The target is a DUF6306 domain-containing protein from Pseudomonadaceae.

Target sequence: MNNNEREALIAAFNELLAAERAGAQVAAASLKEVQSEAQRSVLQQIHRGEADSCRRLRDCLLQMGAEPTRERGAFYEKCMAIPDLVERLKLVDRGQQWVIRKLEALLPQLGDPRLREEMEAVLVTHRDNSHDYAARAGQL

Starting minibinder sequence: MSEIERKLKELGVDYEEFKEDFEDFFGLPFDSISGEDFDPKTAKEQLAKLTPEQMKQLEESMDEFLDTMMKNYPPDVKEVIRGLLIALLAAQ

A model of the two together, with the target as the first chain:
Amino acid sequence: MNNNEREALIAAFNELLAAERAGAQVAAASLKEVQSEAQRSVLQQIHRGEADSCRRLRDCLLQMGAEPTRERGAFYEKCMAIPDLVERLKLVDRGQQWVIRKLEALLPQLGDPRLREEMEAVLVTHRDNSHDYAARAGQL
Amino acid sequence: MSEIERKLKELGVDYEEFKEDFEDFFGLPFDSISGEDFDPKTAKEQLAKLTPEQMKQLEESMDEFLDTMMKNYPPDVKEVIRGLLIALLAAQ
Repeated sequence: MNNNEREALIAAFNELLAAERAGAQVAAASLKEVQSEAQRSVLQQIHRGEADSCRRLRDCLLQMGAEPTRERGAFYEKCMAIPDLVERLKLVDRGQQWVIRKLEALLPQLGDPRLREEMEAVLVTHRDNSHDYAARAGQL
Repeated sequence: MSEIERKLKELGVDYEEFKEDFEDFFGLPFDSISGEDFDPKTAKEQLAKLTPEQMKQLEESMDEFLDTMMKNYPPDVKEVIRGLLIALLAAQ
């Protein structure tokens, strides 16, 4: 991997990390607003997945010798500006779909098997959580 | 160095990484709950005031944090951290 490819990968991981941090914090704040067990269950699953993804992305960045960003993405403020929890969750799921698309584009470029394994885990988690959200959306 | 930071170091926990894990999971800085004037007597008194449901939710939150952010630590280390965090959060 040349320096330009390494720097682009670090930037991509940090972009994802900032987004995942924002998503985890949206889910944590939203869990204080739930009005049903269906809402709680969906948000608990998303929260776990987003927080786990933060840890995995930080580990990938540290393995590459890079400093993980301390930033939380602007997605947090965008989500929290939506007062209705059902509508907020729609935007949260669009965020999950964004991560899925980024990882689908990124994974073929990862030569390192440890980095690939970590990002495959993030992808699977987001696919599962987005699928589960979609299956339950009419009941939220 | 605070007593909490000293305890975490004794357990082999990197304090700066722990604070990042806590903030990433809970959305608040660990320093906001871990001030140097933590009082174990106050924590015990606050824990005694929790309803069974409040205590269950606090315990579940700590288990989720440990299982998500600290899953690679030995169980005995996680159990000590669990007790410490429950006491810190209850004393809020």

All structures and binding effects described here are computed rather than measured.

## Mutant 1

Should F25Y+K71D bind worse than the starting design, our first template? Yes, it is predicted to bind far worse. In the template, binder F25 rests against target H47 and A51, with a backbone hydrogen bond to H47, while binder K71 pairs with target D52. The mutant has no reliable pose. Tyrosine's hydroxyl may fit poorly, or the new aspartate may repel D52.

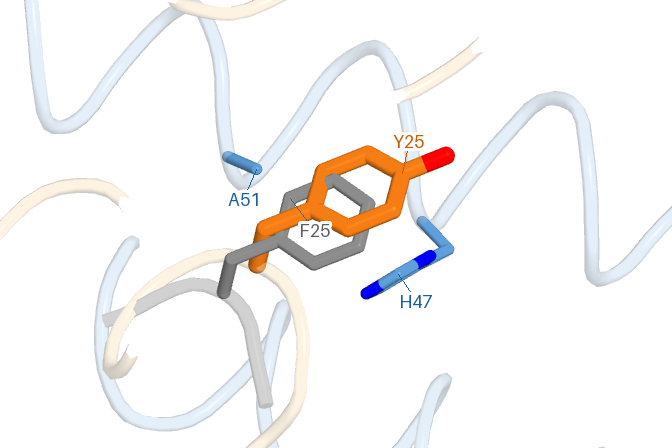
F25Y beside target H47 and A51, with the old side chain gray, the new one orange and target residues blue. In every panel, a dashed line is a polar contact in that particular model; the text follows the consensus of the predictions, so the two can differ.

## Mutant 2

What happens to binding with E17W+E20P? Predicted binding gets much weaker. Binder E17 only grazes the target, whereas W17 lies against target R58, L62, P68 and R70. However, P20 gives up the salt bridges from binder E20 to target R58 and R70. Binder D21 and D24 each lose a bridge too, though E16 gains one. Lost charge pairing, or proline distorting helix 2, may outweigh the added packing.

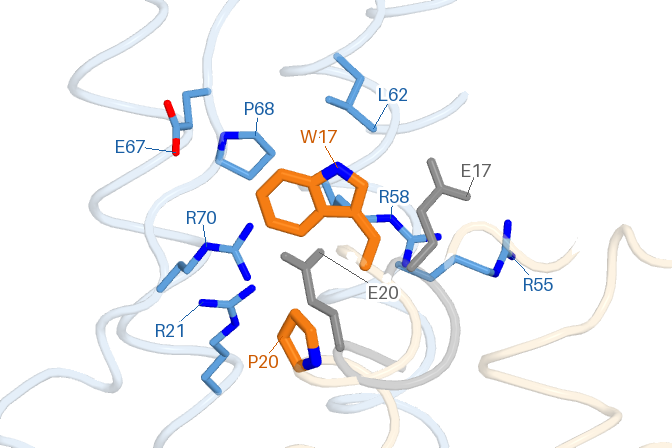
E17W+E20P with target residues including R58, L62, P68 and R70.

## Mutant 3

Is F25S tolerated without loss of affinity? No, a large loss is predicted, and the binder cannot be placed with confidence. Serine removes the ring that covers target H47 and A51. Since this mutation comes alone, it suggests that a small polar side chain cannot replace that packing.

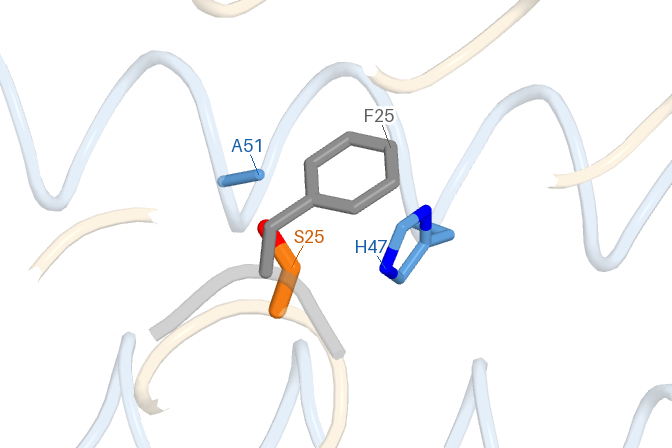
F25S beside target H47 and A51.

## Mutant 4

Would E20D+M69F count as affinity-maturing? Yes, predicted affinity improves, and this mutant becomes the template. Binder M69 touches target A51, while F69 also reaches target R55 and makes a backbone hydrogen bond to it. Binder D20 keeps the salt bridge to target R70 but now simply leans on R58, and binder K71 loses its bridge to target D52. An aromatic ring plausibly suits the surface offered by alanine and arginine, although either mutation could supply the gain.

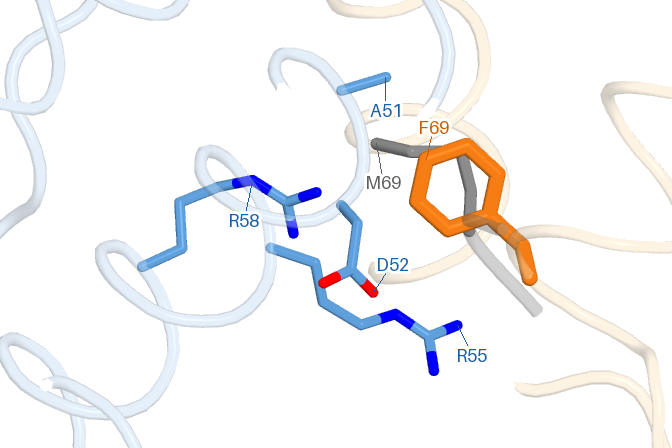
M69F among target A51, D52, R55 and R58.

## Mutant 5

What consequence does D24E+F69M have for binding? Computed binding becomes far weaker, with no dependable pose. In the template, binder D24 bridges to target R21 and R58 and touches C54. Glutamate keeps the charge but may reach too far, while methionine removes the ring lying on target A51 and R55. Their effects cannot be separated here.

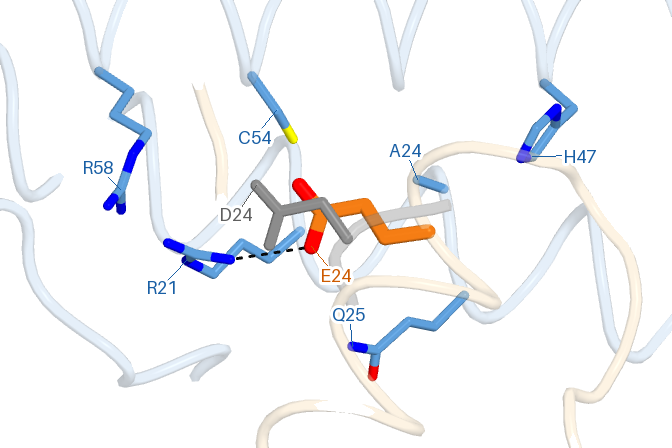
D24E with target residues including R21, C54 and R58.

## Mutant 6

Is binding with E60Y+T68H tighter, looser or the same? Much looser, by prediction. Binder E60 only skims target R40 and Q44, and binder T68 sits against target D52. Bulkier rings on helix 5 might crowd the interface, but the mutant's placement is too uncertain to tell.

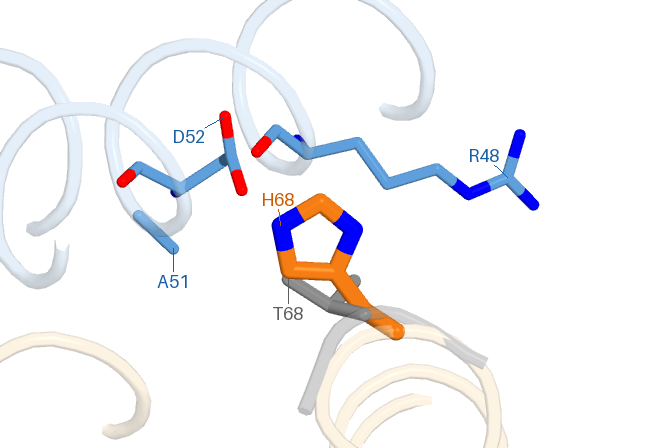
T68H near target R48, A51 and D52.

## Mutant 7

Should D20E+F69A bind worse than the template? Yes, it is expected to bind far worse, and no convincing complex emerges. Glutamate restores the starting residue at binder position 20, where it originally pairs with target R58 and R70. Suspicion therefore falls more on alanine, which is probably too short to span target A51 and R55.

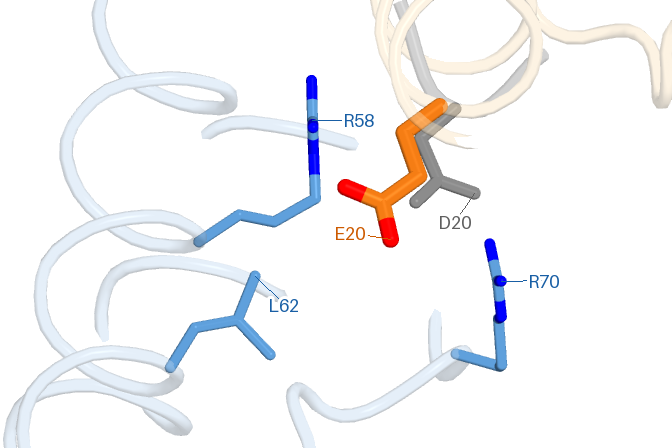
D20E laid onto the template's pose, near target R58, L62 and R70.

## Mutant 8

What happens if we go with E17R+F25I? Modelled binding weakens sharply, leaving the pose unresolved. In this template, binder E17 forms a salt bridge with target R55 while lying near the like-charged D59. Arginine could favor D59 but repel R55. Meanwhile, branched isoleucine may fit target H47 and A51 less well than a flat ring.

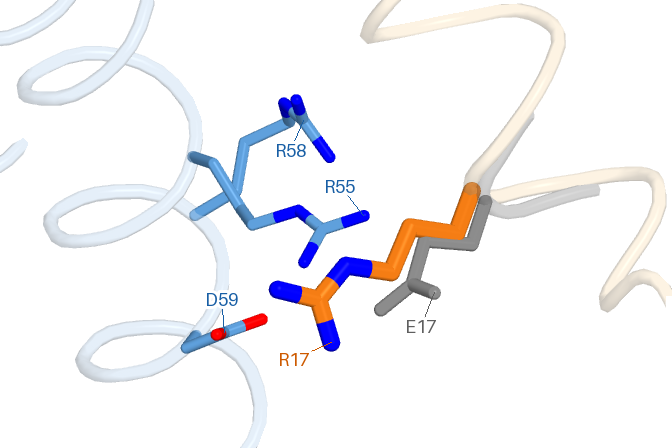
E17R overlaid on the template's pose, with target R55, R58 and D59.

## Mutant 9

Can the binder take E17Q+F25M without losing affinity? No, computed affinity falls steeply, and there is no trustworthy pose to inspect. Glutamine removes the charge that pairs with target R55. Methionine stays hydrophobic, but its flexible chain may be a poor substitute for phenylalanine against target H47 and A51.

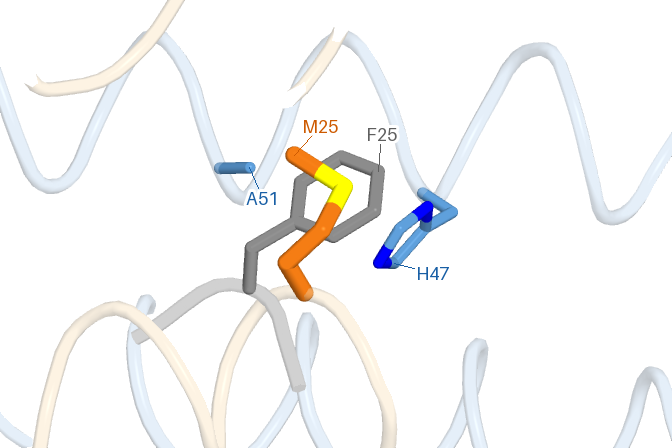
F25M beside target H47 and A51.

## Mutant 10

Does D24S+Q57L mature affinity? No, it greatly erodes predicted affinity, and the binding arrangement becomes uncertain. Binder Q57 has no steady target contact, so the likelier cause is serine at position 24. It cannot form the salt bridges to target R21 and R58, and it offers little packing in return.

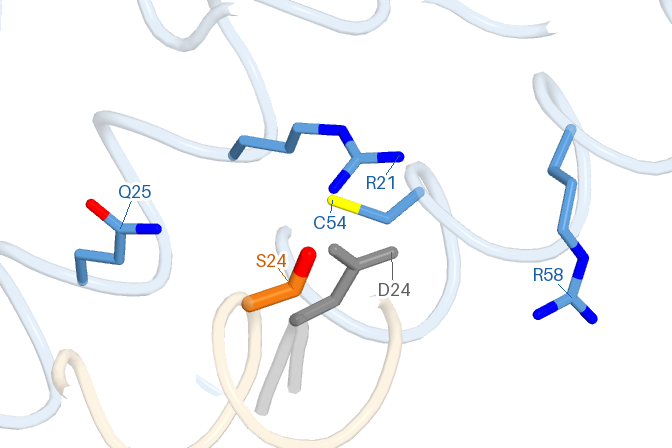
D24S among target R21, Q25, C54 and R58.

## Mutant 11

How does E3L+A87L affect binding? Predicted binding becomes stronger, and both mutations join the template. Binder positions 3 and 87, in helices 1 and 6, make no lasting target contact before or after, so the contacts do not explain the gain. One or both leucines might stabilize the binder's own fold.

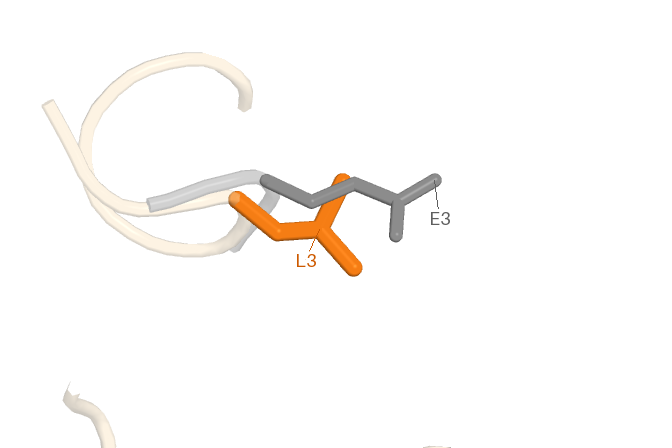
E3L, with no target residue close enough to be drawn.

## Mutant 12

What is the verdict on F69A: tighter, looser or the same? Far looser in the prediction, with no settled pose. This time alanine is tested alone, removing the ring that lies against target A51 and R55. The result supports the idea that binder position 69 needs substantial hydrophobic bulk.

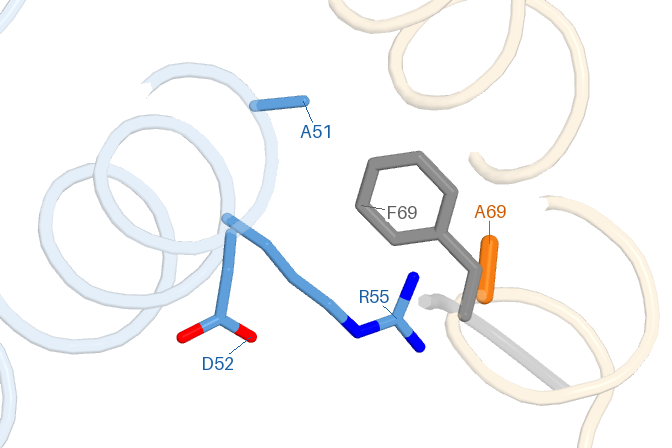
F69A near target A51, D52 and R55.

## Mutant 13

Should we expect E17D+E60K to bind worse than the template? Yes, it is computed to be much worse, and its position on the target is unclear. Aspartate may be too short to preserve the bridge from binder E17 to target R55. Lysine also puts a positive charge where binder E60 brushes target R40. Either could contribute.

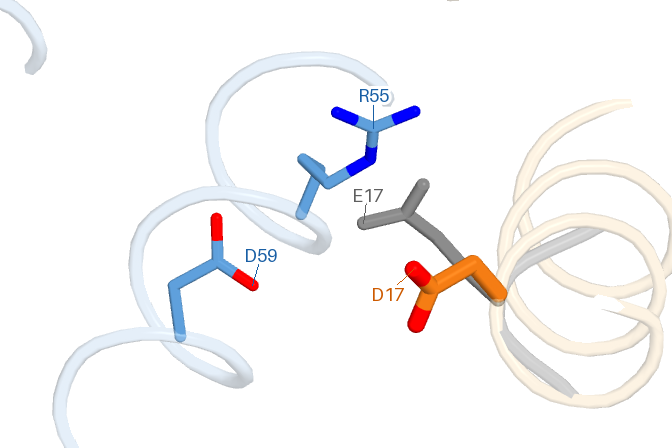
E17D laid onto the template's pose, beside target R55 and D59.

## Mutant 14

What becomes of binding with D21N+D24H? It is predicted to weaken greatly, with no credible pose. In the template, binder D21 pairs with target R55 and R58, and binder D24 with target R21 and R58. Removing both negative charges probably leaves this arginine cluster short of partners.

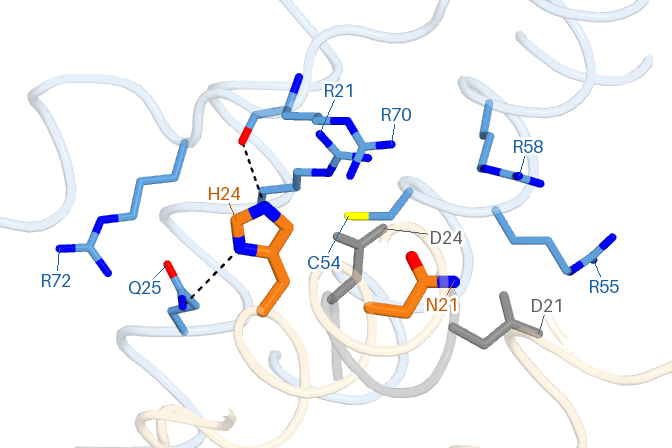
D21N+D24H with target residues including R21, C54, R55 and R58.

## Mutant 15

Is D24I tolerated without loss of affinity? Yes, predicted affinity even improves, making this the new template. Binder position 24 trades its salt bridges for packing against target R21, A51 and C54. Binder D20 picks up bridges to target R21 and R58, while binder E17 loses its hold on target R55.

The site apparently welcomes a hydrophobic side chain when a neighboring acid can serve the arginines. A residue that makes salt bridges is therefore not always the best occupant of its position.

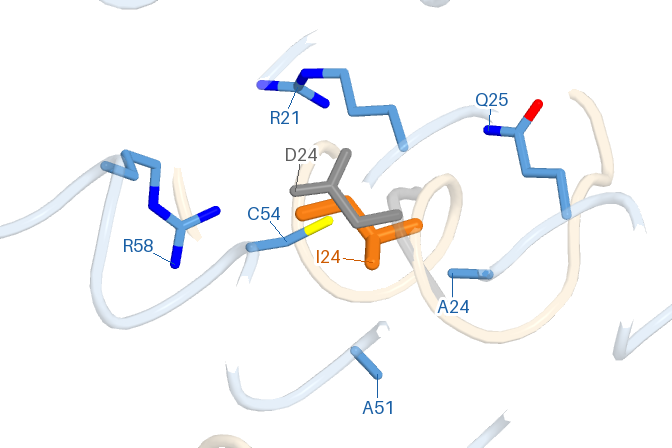
D24I with target residues including R21, A51, C54 and R58.

## Mutant 16

Would E16Q+I24Q be an affinity-maturing change? No, modelled affinity drops heavily, and no clear pose is found. Neutralizing binder E16 removes the charge that pairs with target R70. At binder position 24, a polar amide may be ill suited to replace isoleucine against target R21, A51 and C54.

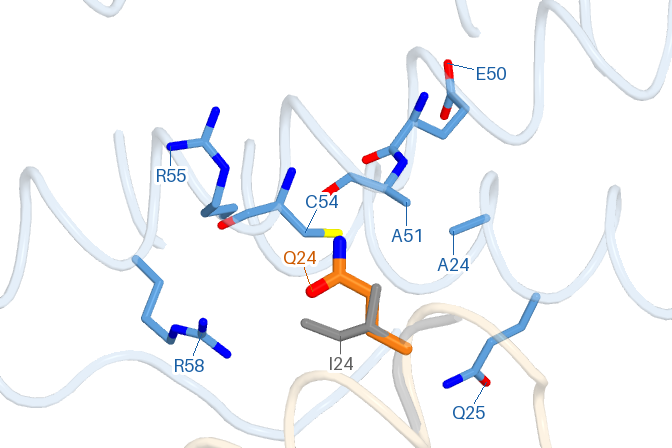
I24Q overlaid on the template's pose, with target residues including A51, C54 and R58.

## Mutant 17

What does D20S+Q57I do to binding? Computed binding becomes much weaker. Binder D20 forms salt bridges with target R21, R58 and R70, whereas S20 manages only a hydrogen bond to R21. Binder position 57 loses a glancing contact with target R40. The missing charge seems the more likely cause, though it is not tested alone.

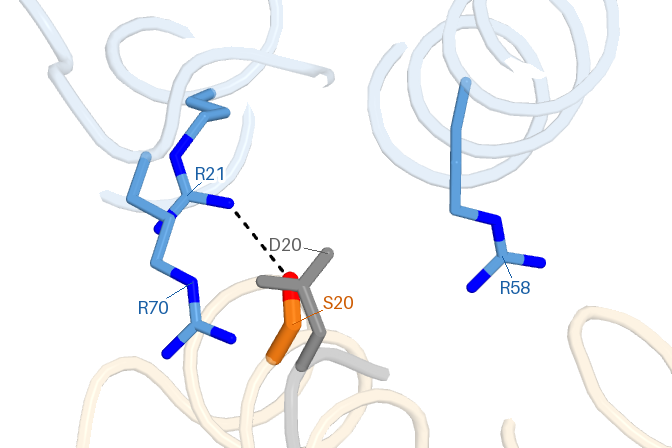
D20S among target R21, R58 and R70.

## Mutant 18

Does I24K make binding tighter, looser or no different? Far looser, according to the prediction, which yields no reliable complex. Lysine puts a positive charge where isoleucine nestles against target R21, A51 and C54. Repulsion from target R21 and R58, along with poorer packing, is a reasonable explanation.

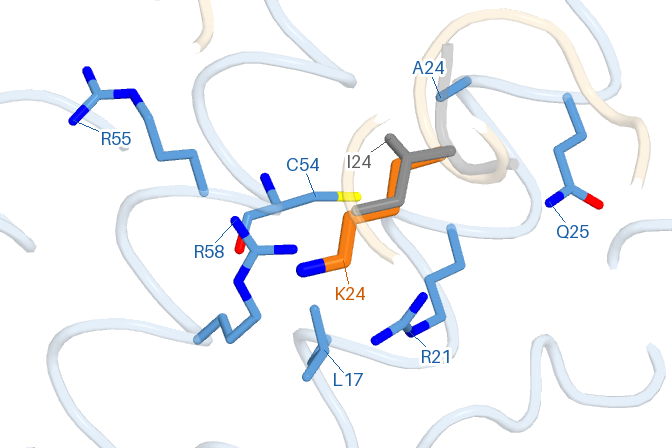
I24K laid onto the template's pose, with target residues including R21, C54 and R58.

## Mutant 19

Should F25S+F69V bind worse than the template? Yes, predicted binding is far worse. Binder S25 keeps the backbone hydrogen bond to target H47 and adds a hydrogen bond to R55, but the packing on H47 and A51 disappears. Binder V69 loses target A51 and scarcely reaches R55. New polar contacts from binder D21 and Q57 apparently cannot make up for the missing rings.

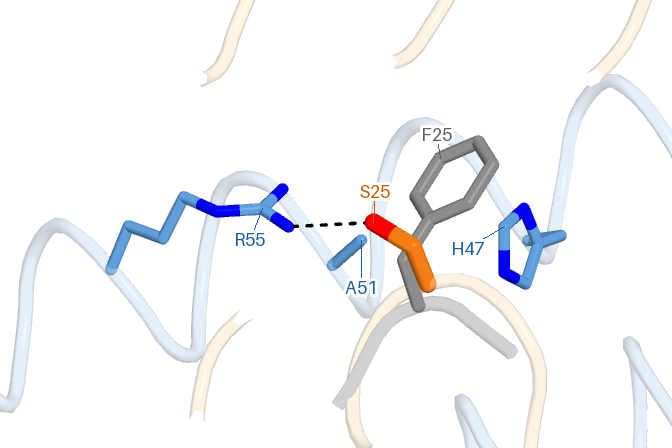
F25S near target H47, A51 and R55.

## The best design

The best design is mutant 15, which carries E3L+E20D+D24I+M69F+A87L. It is predicted to bind far better than the starting design, with a confidently modelled interface.

Final sequence: MSLIERKLKELGVDYEEFKDDFEIFFGLPFDSISGEDFDPKTAKEQLAKLTPEQMKQLEESMDEFLDTFMKNYPPDVKEVIRGLLILLLAAQ

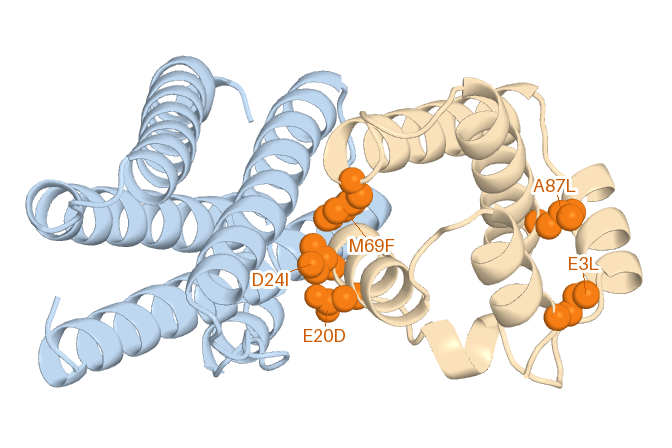
The final complex, with the target pale blue, the binder pale orange and side chains that differ from the start as orange spheres.

## What this target wants

The predictions favor a hydrophobic center around target A51, supplied by binder helices 2 and 5. They prefer isoleucine at binder position 24 against target R21 and C54, phenylalanine at 25 against target H47, and phenylalanine at 69 against target R55. Single mutations support each choice.

Around this center, they favor acids facing the target's arginines. Binder D20 pairs with target R21, R58 and R70, while binder E16, D21 and E64 pair with target R70, R58 and R48, respectively. Binder T68 adds packing on target A51 and D52. The evidence here is less direct, since these positions change only in pairs or, for E64, not at all. The leucines at binder positions 3 and 87 are favored together, without steady target contact.

The predictions argue against shrinking either phenylalanine or putting a positive charge at binder position 24. More tentatively, they disfavor proline in helix 2 and removing its arginine-facing acids without gaining packing in return.